Mutations in a nanobody directed at a bacterial copper-binding protein

The surface that the nanobody covers is a set of beta strands with their adjoining loops and a short helical stretch, where exposed methionines and aromatic residues lie beside charged and polar side chains. It belongs to a copper-binding protein from a Betaproteobacteria bacterium. All structures and effects described here are computed, with each outcome resting on how a predicted interface is rated and not on a measurement.

Target sequence: MEMKGVGADKKSEAQSHKGIGTVKKIDPASGKVTIAHGPIATMKWPAMNMTFTVKDKALLGKFSQDKKVEFEFVEQGSDYLITSVK

Starting nanobody sequence: QVQLVETGGGLVQAGGSLRLSCATSGFTLSNAKYGWYRQAPGKERELVASIIHGGYKRYADSVKGRFTISRDNAKNTISLEMNSLKPDDTAVYYCNIKDLDSPDGSNWGQGTQVTVSS

Predicted structure:
């Protein structure tokens, strides 16, 4: 039995972006993390501070004030949603 | 007033130009993303251009080199200058403001129609 899922609902899939930076602020109640990150070429962003959304509480727990992190995010709707961190 | 209103849409021939504008008064945000999105019939709404604090801009690949987003803080407006328009640019164009510090707070306009005839 063959599953034909190719091409379905893939017209607007979110591209993953990678960043490296230092955590400047964490708001656990809103799930917001502000990161002073280096350049992110796929977004054409220079080094700057940017606020990201983290919806997964376990993932949010991996952020600490002033820690350097490597993270991935997607632009989902108008939000920048972190999908992984190390 | 929190309602965003787009202006400047209309009918234009291929190769022509339009300038869309959106008043953003009533919003005082230190960490905002301003954007133009479009939705063609039968398609999902897509990002056309955005601008974040610091003035950094992002464009969809399909409009790079033809469209320019700008923001005027003194007039509280965002604009989309559209040049070299193609029939594929036909869509309803929406202005959007997102407070990046808020779990919610995205604000959308009612949309303005842009129709590009060949």

Residues are numbered sequentially along each chain, not by an antibody convention. The starting design is the first lead, and each step mutates the current lead and is compared with it.

Step 1 combines Y56M in CDR2 with P103Q in CDR3. Binder Y56 lies against target P46 and M48, and binder P103 rests on target S30. Incorporating the pair is predicted to reduce affinity, so neither is kept. The variant has no reliable pose from which to read contacts. Both mutations exchange a ring for a flexible chain, which may fit the surface less snugly, but their effects cannot be separated.

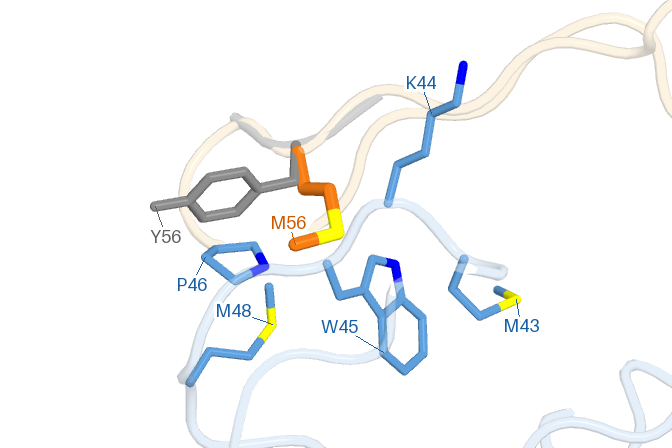
Y56M laid onto the lead's pose near target M43, K44, W45, P46 and M48, with the old side chain in gray, the new one in orange and target residues in blue. The close-ups each come from a single predicted structure, whose polar contacts are dashed; the text goes by what most predictions agree on, which may be fewer bonds.

Step 2 makes A32Y in CDR1, where the alanine has no lasting contact with the target. If the binder is given this tyrosine, it is predicted to bind better, and the variant becomes the current lead. Y32 makes no lasting contact either, but neighboring binder K33 gains a hydrogen bond to the backbone of target G77 and packs against target S78. The larger side chain may help indirectly, by settling the loop that presents K33.

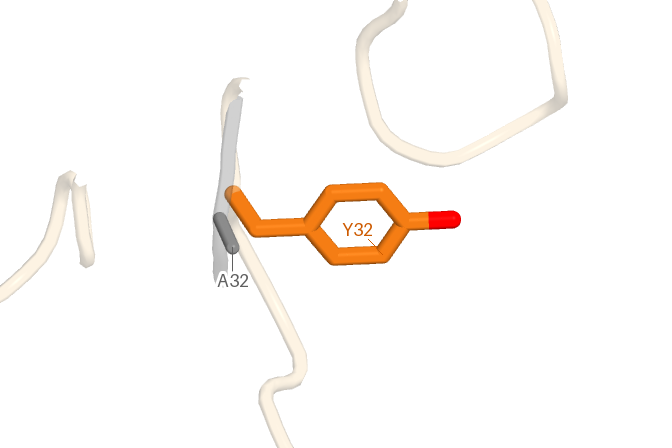
A32Y, with no target residue close enough to be drawn.

Step 3 makes H53N in CDR2. The histidine sits against target M48 and M50 and hydrogen-bonds to the backbone of target N49. Bearing this substitution, the binder is expected to bind less strongly, and the lead is unchanged. No dependable pose emerges. Asparagine can still form hydrogen bonds, but in this lead's arrangement it may be too small to replace the ring against the methionines.

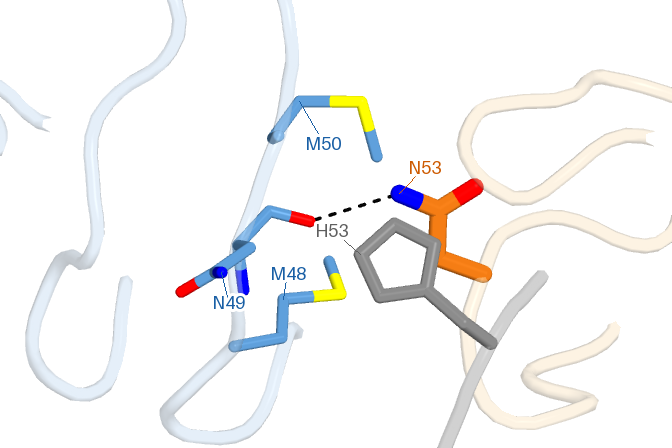
H53N beside target M48, N49 and M50.

Step 4 pairs K33S in CDR1 with S50H in CDR2. Binder K33 forms a salt bridge with target E75, bonds to the G77 backbone and lies along S78 and Y80, while binder S50 only grazes E75. The short version for this pair: much worse predicted binding, and both are dropped. The model cannot place the variant with confidence. Serine lacks the reach and charge of lysine, and histidine may crowd the space near E75, so either could be responsible.

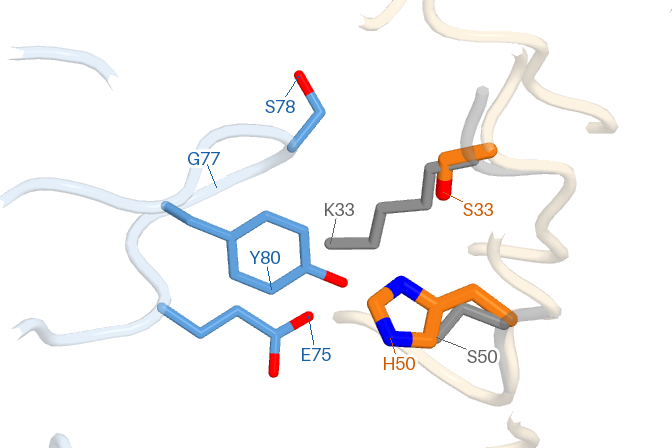
K33S and S50H laid onto the lead's pose near target E75, G77, S78 and Y80.

Step 5 introduces G55R in CDR2 and G105P in CDR3, replacing glycines that have no steady contact with the target. Incorporating both is predicted to boost affinity, and they are carried forward. Neither new residue engages the target, but the pose shifts. Binder N31 gains a hydrogen bond to the backbone of target N49, and framework Y37 meets target S78. Binder K33 now bonds to target Y80, giving up its E75 salt bridge, its G77 bond and its packing on S78. Replacing glycine restricts a backbone, so stiffer loops may favor the new pose.

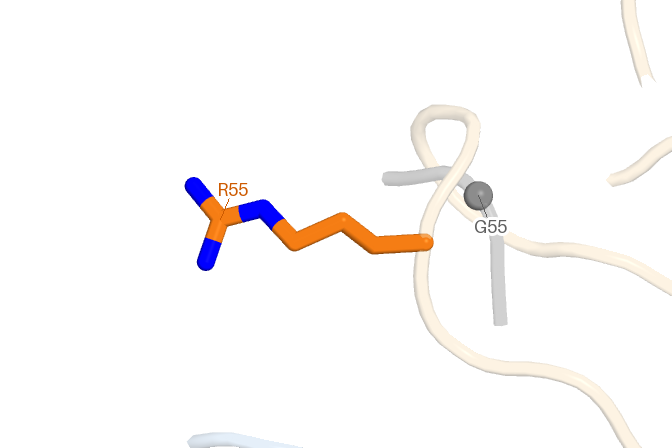
G55R, with no target residue near enough to be shown.

Step 6 combines L29F in CDR1 with P103A and S106G in CDR3. Binder L29 makes no steady target contact, P103 now lies against target D27 and K32 with a backbone hydrogen bond to K32, and S106 bonds to target S78. With these mutations the binder is expected to bind better, and the variant becomes the current lead. A103 keeps the packing without the hydrogen bond, F29 and G106 make no steady contact, and binder K98 gains a bond to the backbone of target S78. A looser CDR3 may let K98 settle, although no single mutation can be credited.

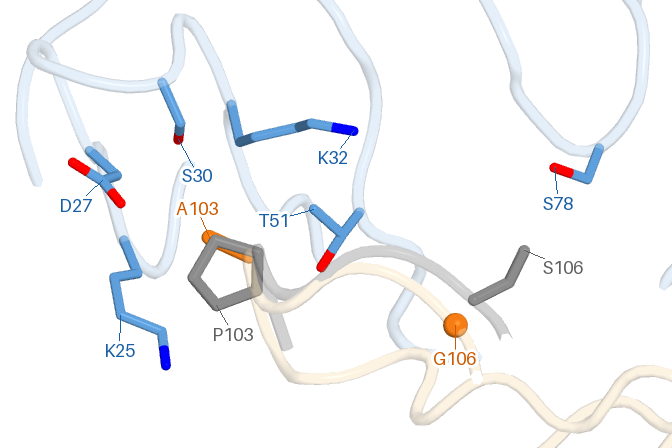
P103A and S106G with target K25, D27, S30, K32, T51 and S78.

Step 7 makes K33R, Y56W and D101T, one in each CDR. Binder K33 bonds to target Y80 and the S78 backbone, Y56 rests on target P46, and D101 bonds to target N49 and, through its backbone, to K25. Bearing these substitutions, the binder is predicted to bind far less strongly, and none is kept. R33 retains only the Y80 bond, W56 still covers P46, and T101 packs against N49 with its backbone bonded to target T51. Binder L100 reaches target M48, but binder N31 and K98 lose their bonds to the target backbone. The loss probably reflects a disturbed hydrogen-bond network, which the added packing does not offset.

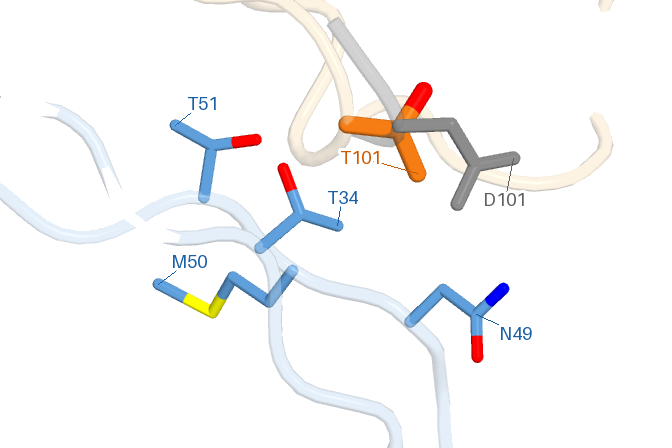
D101T near target T34, N49, M50 and T51.

Step 8 makes I52L and R58P in CDR2. Binder I52 nestles against target W45 and M48, and R58 lies along target M43 while forming a salt bridge with E75. The short version for I52L with R58P: far weaker predicted binding, so the lead stands. The variant's placement is uncertain. Proline removes the positive charge and could distort the backbone, while leucine branches differently from isoleucine and may fit the nonpolar patch less well.

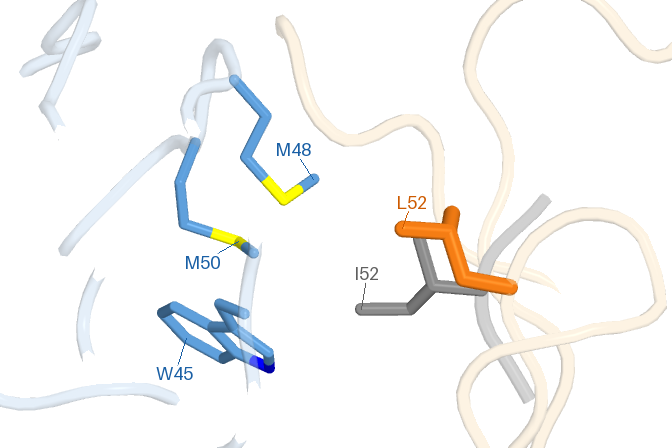
I52L laid onto the lead's pose beside target W45, M48 and M50.

Step 9 pairs R58Y with L100Q in CDR3. Binder R58 holds target M43 and E75 as before, while L100 covers target M50 and hydrogen-bonds through its backbone to T51. Incorporating the pair is expected to reduce affinity sharply, and it is discarded. No trustworthy pose is obtained. Tyrosine cannot form the salt bridge, and glutamine would put a polar amide against a methionine, so both are plausible causes.

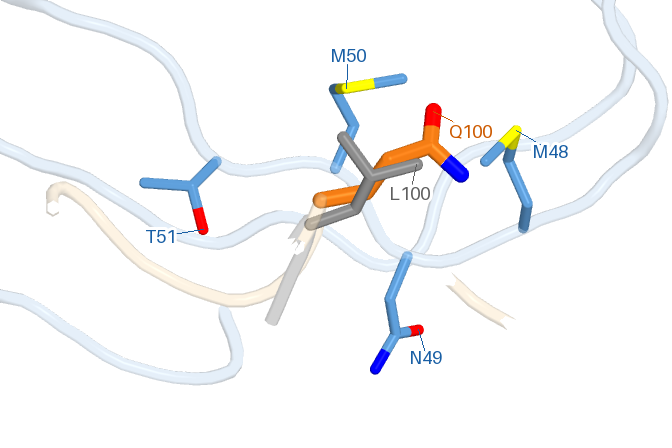
L100Q laid onto the lead's pose beside target M48, N49, M50 and T51.

Step 10 makes K33Y alone, replacing the lysine that bonds to target Y80 and the S78 backbone. If the binder is given this mutation, it is predicted to bind worse, and the lead keeps its lysine. Y33 lies against target M50 instead, and the pose moves. Binder I52 gains packing on target P46, and L100 reaches target M48 and bonds to N49 through its backbone, but binder N31 and K98 lose their bonds to the target backbone. Extra nonpolar contact apparently does not replace the anchoring that lysine provides.

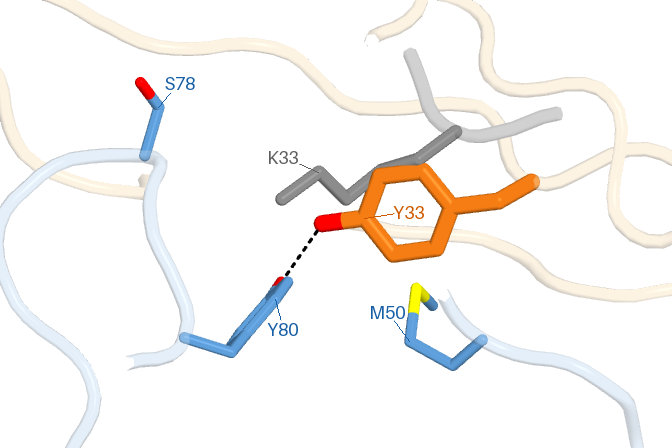
K33Y with target M50, S78 and Y80.

Step 11 combines R58K, D101S and A103P, the last restoring the starting residue. Binder R58 contacts target M43 and E75, D101 bonds to target K25 and N49, and A103 rests on target D27 and K32. Bearing these substitutions, the binder is predicted to bind much less strongly, and all are set aside. The model settles on no clear pose. Lysine keeps the charge of arginine but lacks its broad guanidinium group, which may matter at E75, though the CDR3 mutations could equally explain the result.

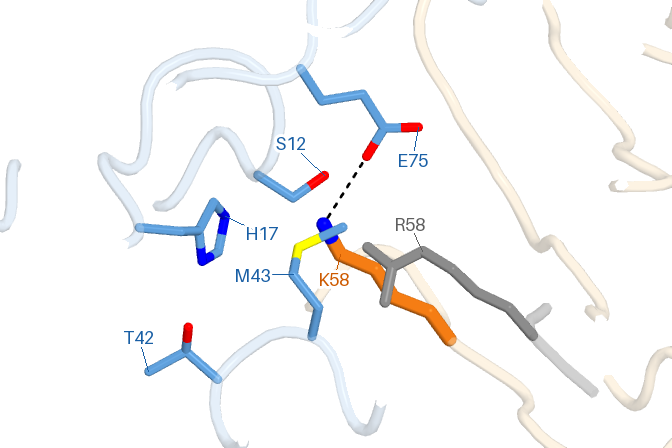
R58K near target S12, H17, T42, M43 and E75.

Step 12 makes H53L, at a histidine that by now only brushes target M48. The short version for H53L: much worse modelled binding, with no change of lead. L53 has no steady target contact, and the bonds from binder K98 to the target S78 backbone and from binder D101 to target N49 disappear. So light an initial contact does not explain a loss this large, which may come from an effect on loop shape.

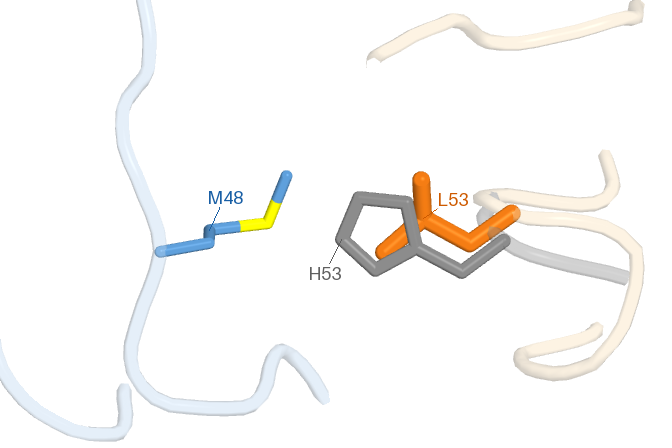
H53L beside target M48.

Step 13 pairs H53N with A103S. Binder H53 grazes target M48, and A103 lies against target D27 and K32. Incorporating both is predicted to boost affinity, and the variant becomes the current lead. S103 keeps the packing and adds a hydrogen bond to D27, binder K98 gains packing on target S78, and N53 still only grazes M48. A small hydroxyl suits the neighboring carboxylate, although serine is not tested alone. The contrast with step 3 may arise because binder position 53 no longer leans on the methionines.

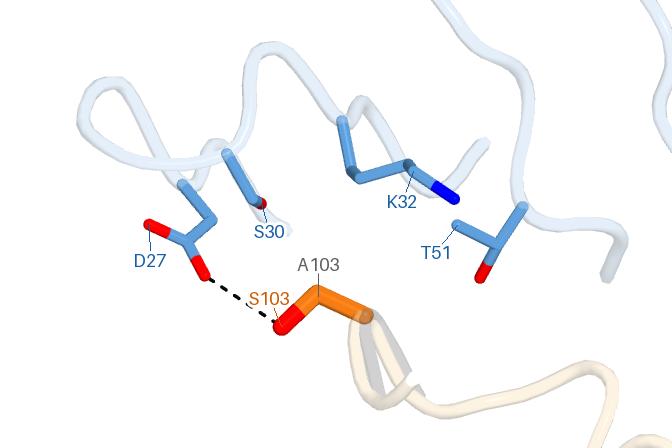
A103S with target D27, S30, K32 and T51.

Step 14 makes S30T in the binder's CDR1, where the serine has no lasting target contact. Given this mutation, the binder is expected to bind about as well as before, and the threonine is not adopted. T30 also stays clear of the target, so the added methyl group presumably has little to act on.

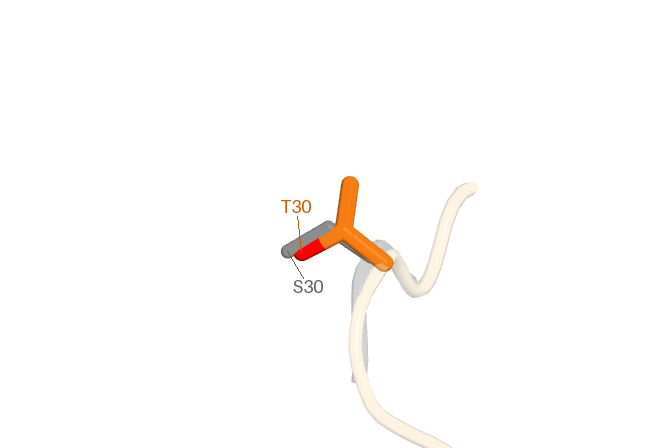
Binder S30T, with no target residue close enough to be drawn.

Step 15 makes N96D and S102T in CDR3. Binder N96 lightly touches target S78, and S102 skims target K25 and T51. Bearing this pair, the binder is expected to bind far less strongly, and the lead is retained. D96 remains marginal, while the backbones of binder T102 and D101 bond to target T51. D101 loses its bonds to target K25 and N49, and binder S103 trades its bond to target D27 for a backbone bond to K32. Binder K33 regains the E75 salt bridge, evidently without compensating. The branched threonine may displace the loop, or the new negative charge may be unwelcome near target D79.

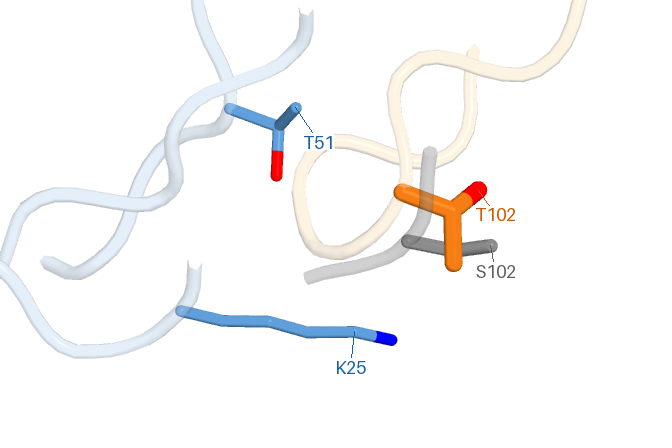
S102T beside target K25 and T51.

Step 16 makes Y34E in CDR1, where the tyrosine has no steady contact with the target. The short version for Y34E: better predicted binding, and the variant becomes the current lead. E34 does not engage the target either, so the contacts leave this gain unexplained.

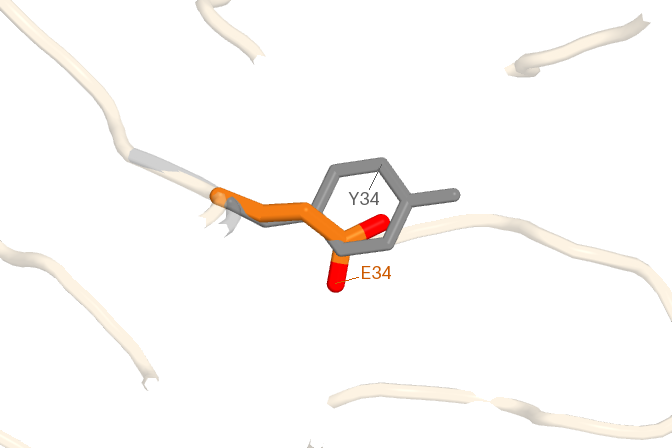
Y34E, with no target residue near enough to be shown.

This lead is the best design overall, with a confidently modelled interface and far better predicted binding than the start. It carries L29F, A32Y, Y34E, H53N, G55R, P103S, G105P and S106G.

Final nanobody sequence: QVQLVETGGGLVQAGGSLRLSCATSGFTFSNYKEGWYRQAPGKERELVASIINGRYKRYADSVKGRFTISRDNAKNTISLEMNSLKPDDTAVYYCNIKDLDSSDPGNWGQGTQVTVSS

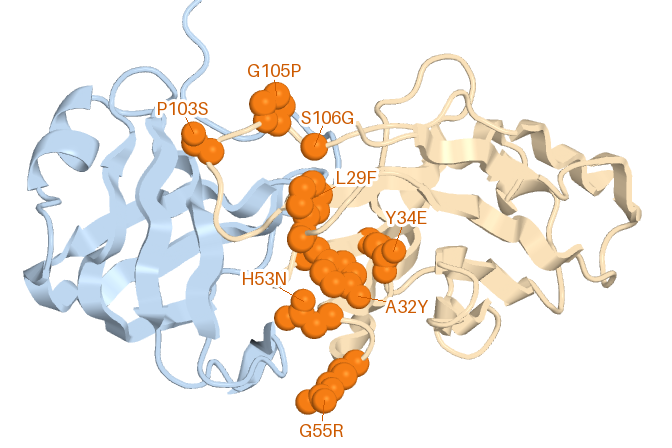
The whole final complex, with the target in pale blue, the binder in pale orange and side chains that differ from the start as orange spheres.

The predictions favor a binder that covers the target's nonpolar patch and anchors itself with polar contacts around it. The patch takes hydrophobic side chains, with binder I52 on target W45, Y56 on P46 and L100 on M50. Arginine at binder position 58 spans target M43 and E75. Lysine at 33 bonds to target Y80 and the S78 backbone, and lysine at 98 bonds to that backbone and pairs with target D79, despite lying near the like-charged target K32. Framework Y37 and W108 also rest on S78. Binder N31 bonds to the target N49 backbone, the backbones of binder L100 and D101 bond to target T51 and K25, respectively, and a small hydroxyl at binder position 103 suits target D27.

The predictions disfavor tyrosine at binder position 33 and leucine at 53. They also caution against other replacements of K33, against changing I52, Y56, R58, L100 or D101, and against N96D with S102T, although these were tried only in combinations. The favored designs keep the central contact side chains and vary the loop residues around them, most of which make no steady contact with the target.